# Editing a minibinder against the BRWD1 bromodomain

The target is a bromodomain from human Bromodomain and WD repeat-containing protein 1 (BRWD1). The site is a mostly helical surface where hydrophobic side chains lie among charged ones, many of them basic.

Target sequence: YVESNWKKQCKELVNLIFQCEDSEPFRQPVDLVEYPDYRDIIDTPMDFGTVRETLDAGNYDSPLEFCKDIRLIFSNAKAYTPNKRSKIYSMTLRLSALFEEKMKKI

Starting binder, 70 residues: SIEEYEAAIREIRRMLAAAIEEYEDTKEEEEQADGEEAEEDELELRVLEGEIEWLIQMLREEQERLRRLQ

Every structure and effect on binding described here comes from computation, not experiment.

At the start, binder helix 1 rests I12 and M15 against target L64. Along helix 2, binder E40, L43 and E44 surround target L93, V47 covers target S96 and A97, and W54 meets target P63, L64, C67 and M103. Each design is built on and compared with the current lead, initially this starting binder.

## Design 1: M15E + L55Y

M15E + L55Y ranks about level with the starting binder, which remains the current lead. In helix 1, glutamate gives up methionine's packing against target L64 and K68. In helix 2, tyrosine reaches target L64 and hydrogen-bonds to R71, both of which leucine only grazed. The gain may offset the loss.

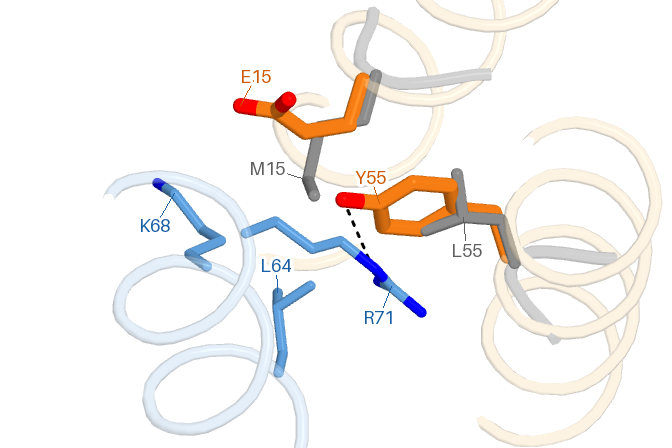
Binder edits M15E and L55Y near target L64, K68 and R71, with old side chains gray, new ones orange and target residues blue. In every panel, a dashed line is a polar contact in that particular model; a bond that most other predictions lack is treated as absent in the text.

## Design 2: E4K + A18G + E40R

E4K + A18G + E40R ranks higher and becomes the current lead. Binder positions 4 and 18 make no lasting target contact before or after. At position 40, arginine keeps the packing against target K84 and L93 and trades a hydrogen bond to S90 for one to the K84 backbone. It is the likeliest contributor, despite lying near the positive target R85, but its effect is not isolated.

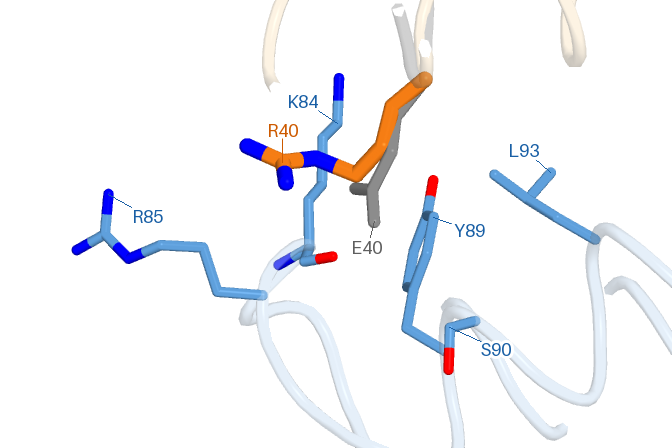
Binder E40R among target K84, R85, Y89, S90 and L93.

## Design 3: I12L + D25E + G50D

I12L + D25E + G50D is predicted to be harmless but no help, and is not kept. Binder L12 touches target L64 as isoleucine did, and position 25 stays out of contact. Replacing glycine in helix 2, D50 forms a salt bridge with target K104 but also presses against the acidic E100, so attraction and repulsion may cancel.

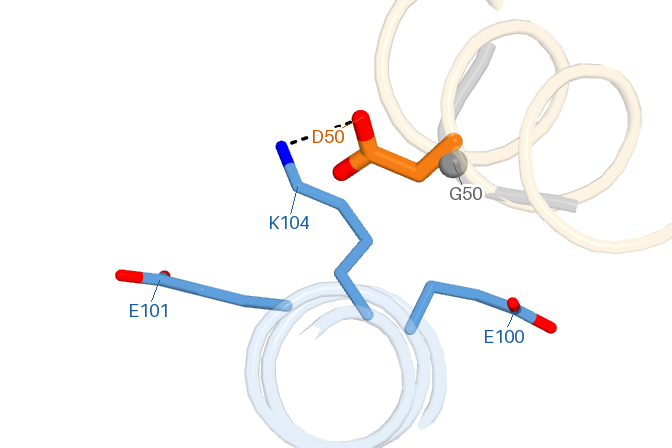
Binder G50D beside target E100, E101 and K104.

## Design 4: V47I + G50S

With V47I + G50S the ranking hardly moves, and the current lead stands. The larger isoleucine adds target L93 to valine's contacts with S96 and A97, while serine settles against target E100. Elsewhere, binder E53 loses its salt bridge to target K104, possibly offsetting the added packing.

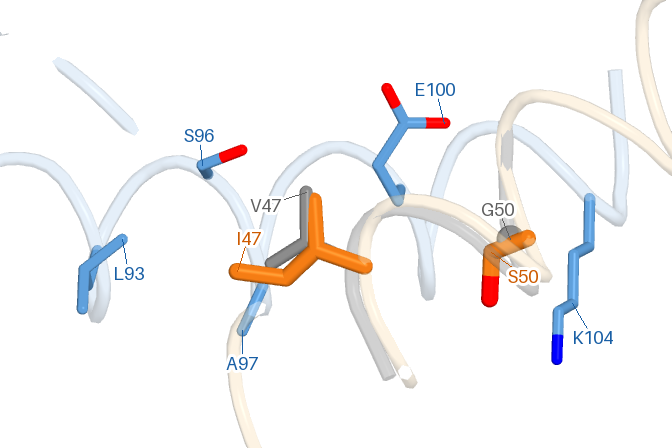
Binder V47I and G50S with target L93, S96, A97, E100 and K104.

## Design 5: R40K + E51H + E53Y

R40K + E51H + E53Y is predicted to bind more weakly and is dropped. Lysine preserves arginine's main contacts, and binder H51 hydrogen-bonds to target R71 while removing a negative charge near E100. Binder Y53, however, only brushes target K104, where glutamate made a salt bridge. That loss may contribute, though design 4 loses the same bridge without penalty.

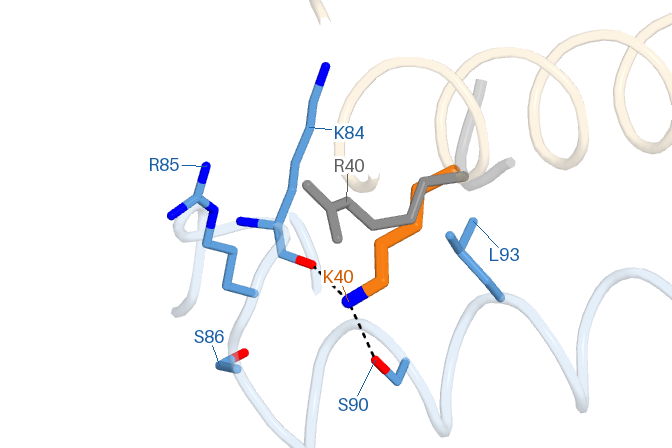
Binder R40K near target K84, R85, S90 and L93.

## Design 6: E37D + V47I

E37D + V47I is predicted to bind more tightly, and both edits are carried forward. In helix 2, binder D37 forms a salt bridge with R85 on a target loop, where the longer glutamate had no stable partner. I47 again reaches target L93, and binder R40 and E44 gain contact with target Y89. Since V47I brought no net gain in design 4, the aspartate or the combination probably matters.

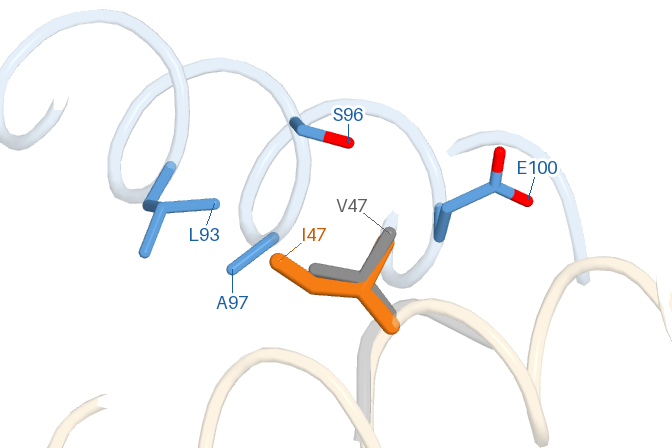
Binder V47I facing target L93, S96, A97 and E100.

## Design 7: R40L + I47V + G50D

R40L + I47V + G50D ranks lower, leaving the current lead in place. Leucine lacks arginine's contact with target Y89, and valine falls short of target L93. Thinner packing over this hydrophobic patch is a plausible cause. New salt bridges, including binder D50 to target K104, do not make up the difference.

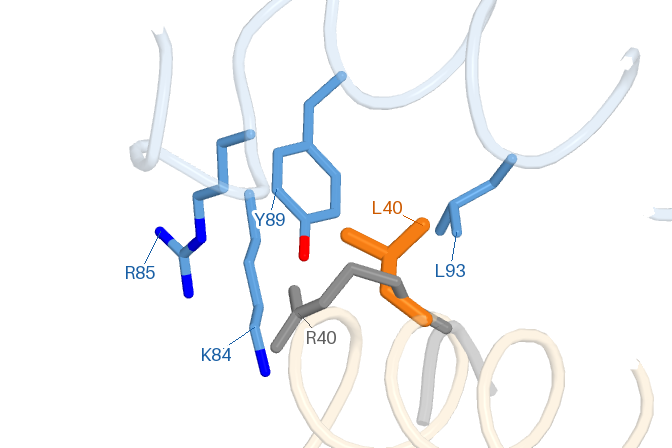
Binder R40L beside target K84, R85, Y89 and L93.

## Design 8: E51M + L55D

E51M + L55D is predicted to be helpful and gives the new current lead. Binder M51 lies against target R71 and E100 without the negative charge that glutamate held near E100. A helical turn away, D55 forms a salt bridge with target R71, which leucine scarcely reached. Binder E22 also pairs with target K78. In effect, the acid moves to a seemingly better position, although neither edit is tested alone.

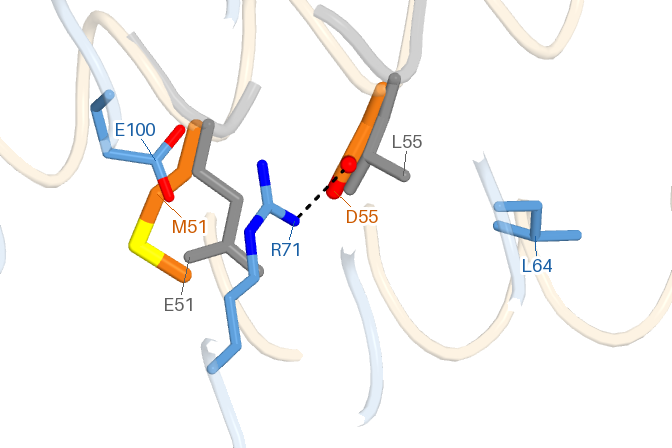
Binder E51M and L55D with target L64, R71 and E100.

## Design 9: T26V + Q57R

T26V + Q57R leaves predicted binding about the same and is not adopted. Binder position 26 remains off the interface. In helix 2, R57 hydrogen-bonds to the backbone of target K104 and I106, where glutamine merely skimmed K104. Binder E53 meanwhile loses its bridge to K104, so the design may simply exchange interactions.

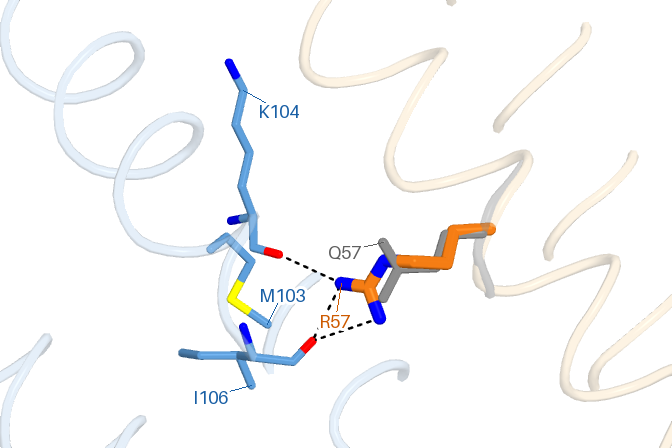
Binder Q57R near target M103, K104 and I106.

## Design 10: D37E + M51E + Q57W

D37E + M51E + Q57W is predicted to be harmful and is discarded. Lengthening the acid at binder position 37 breaks the salt bridge to target R85, and E51 returns a negative charge to the neighborhood of target E100. The bulky W57 makes only glancing contact with target I106. Either reversion could explain the decline, and a cost from tryptophan cannot be excluded.

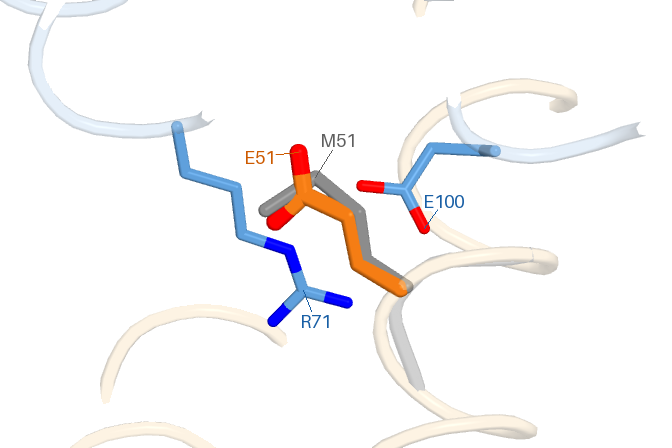
Binder M51E beside target R71 and E100.

## Design 11: R40V + W54A

R40V + W54A ranks slightly lower and is not kept. Valine retains target K84 but loses Y89 and L93. Alanine touches target M103 and K104, giving up tryptophan's contacts with P63, L64 and C67. The penalty is small for so much lost packing, perhaps because binder K4 and E36 gain salt bridges to target D61 and R85, respectively.

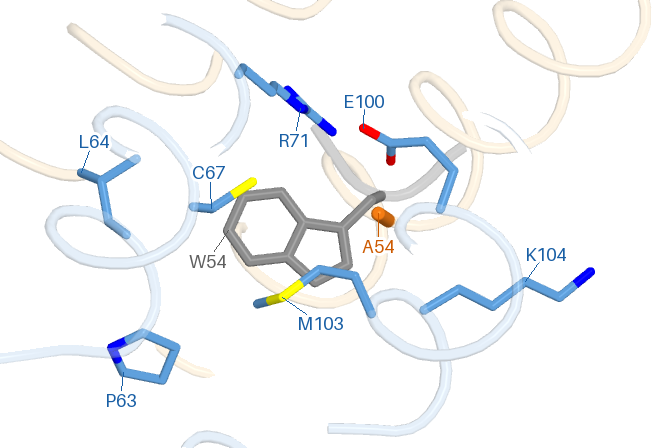
Binder W54A with target P63, L64, C67, M103 and K104.

## Design 12: E30Y + G50D

E30Y + G50D ranks alongside the current lead and does not replace it. Neither side chain at position 30, in binder helix 1, engages the target steadily. Binder D50 again bridges to target K104 while touching E100. As in design 3, an extra salt bridge beside a like charge brings no evident benefit.

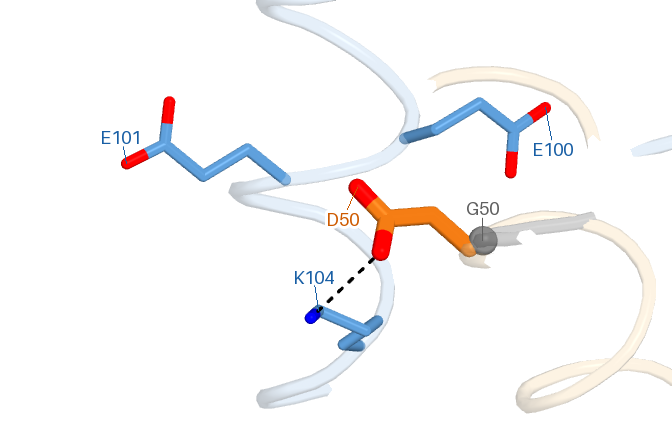
Binder G50D facing target E100, E101 and K104.

## Design 13: E31K + G35E

Predicted binding is essentially unchanged by E31K + G35E, so the current lead stays. Binder position 31 in helix 1 and position 35 in the loop have no persistent target partner in either form. Nearby, binder D34 and E36 gain salt bridges to target R85, which may have little more to offer, since the current lead already pairs it with an acid.

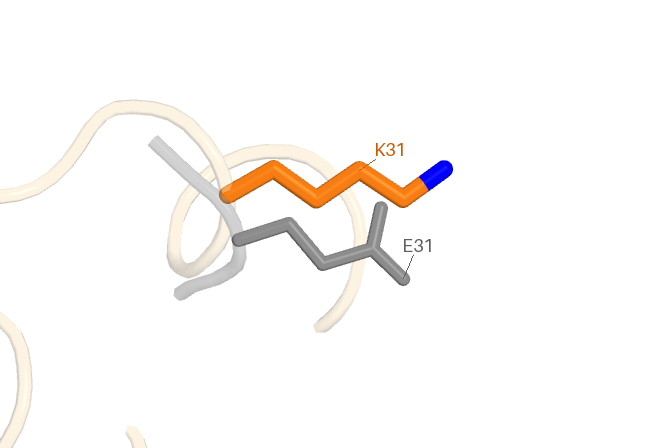
Binder E31K, with no target residue close enough to draw.

## Design 14: M15E + R40Y

M15E + R40Y ranks far lower and is rejected. Binder E15 gains a salt bridge to target R71 but surrenders methionine's packing against L64 and K68. Y40 lies against target S90 and L93, losing K84 and Y89, and binder E44 also lets go of Y89. M15E was tolerated in design 1, so either tyrosine at 40 is costly or Y55 compensated in that earlier design, or both.

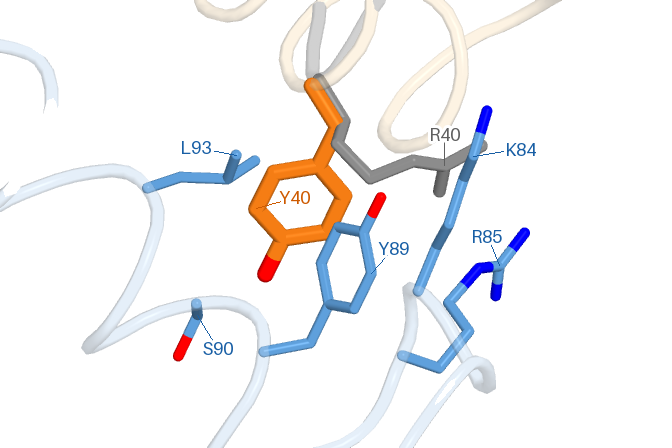
Binder R40Y among target K84, R85, Y89, S90 and L93.

## Design 15: M15V + R40N + I47K

M15V + R40N + I47K is predicted to bind far more weakly, and the current lead holds. The shorter V15 loses target L64 and K68, while N40 keeps only target L93. Binder K47 reaches target E100 but leaves L93 and brings a positive charge near K78. Lost packing on both helices and repulsion probably combine, in unknown proportions.

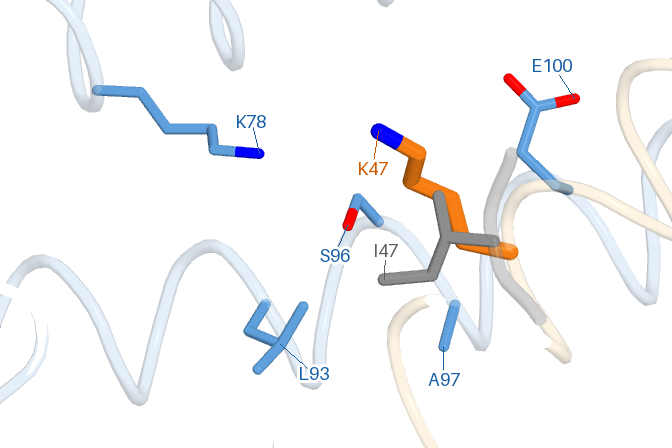
Binder I47K near target K78, L93, S96, A97 and E100.

## Design 16: G50D + M51E

G50D + M51E is predicted to be neutral and is not carried forward. Binder D50 bridges to target K104, and E51 bridges to target R71 while sitting near the like-charged E100. Methionine at 51 is thus replaceable in this setting. Unless D50 masks a loss, this hints that L55D mattered in design 8 and D37E in design 10.

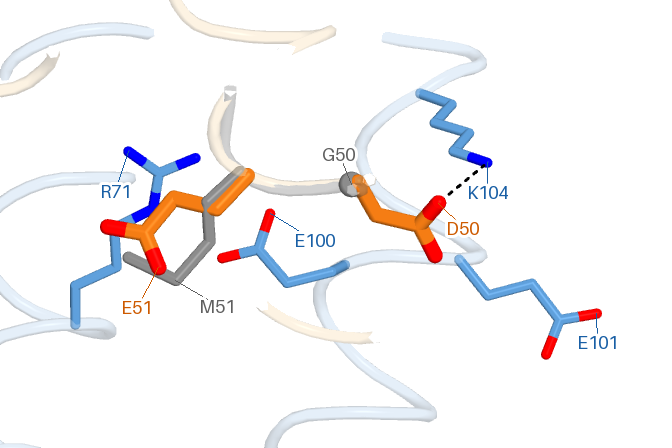
Binder G50D and M51E with target R71, E100, E101 and K104.

## Design 17: R40I + L43F

R40I + L43F ranks about the same, and the current lead is retained. Isoleucine keeps target K84 but loses Y89 and L93. A turn along helix 2, phenylalanine extends leucine's contact with target L93 to A97, and binder E36 and D41 gain salt bridges to target R85 and K84. These gains may compensate for the missing arginine.

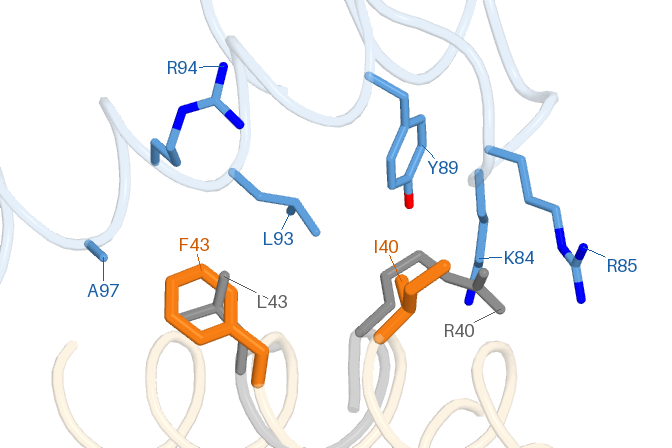
Binder R40I and L43F near target K84, R85, Y89, L93 and A97.

## The resulting binder: E4K + A18G + E37D + E40R + V47I + E51M + L55D

Design 8 is the best overall. It ranks far higher than the starting binder, and its interface is predicted with confidence.

Final sequence: SIEKYEAAIREIRRMLAGAIEEYEDTKEEEEQADGEDAERDELELRILEGMIEWDIQMLREEQERLRRLQ

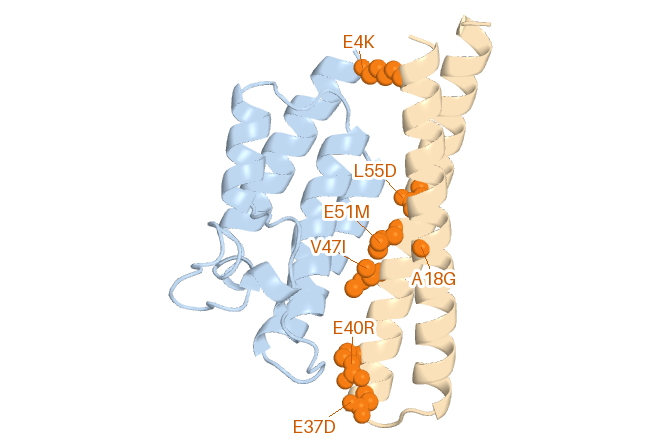
The final complex, with the target pale blue, the binder pale orange and side chains that differ from the start as orange spheres.

## What this target wants from a binder

The predictions favor a strip of packing along binder helix 2: L43 and I47 over target L93 and its neighbors, E44 against target Y89, and W54 on the patch around target L64, which I12 and M15 also reach from helix 1. At binder position 40 they favor arginine, long enough to span target K84, Y89 and L93, although isoleucine is tolerated alongside F43.

Around this strip, they favor acids placed to meet the target's basic residues, especially binder D37 at target R85 and D55 at target R71, the latter accompanied by an uncharged M51. Binder E11, E22, E29 and E53 pair with target K68, K78, K84 and K104, respectively.

The predictions argue against lysine at binder position 47, lengthening D37, and giving up packing at 15 and 40 together, though each warning rests on combined edits. Designs that add a salt bridge at position 50, or alter noncontacting positions such as 26, 30, 31 and 35, show no predicted gain.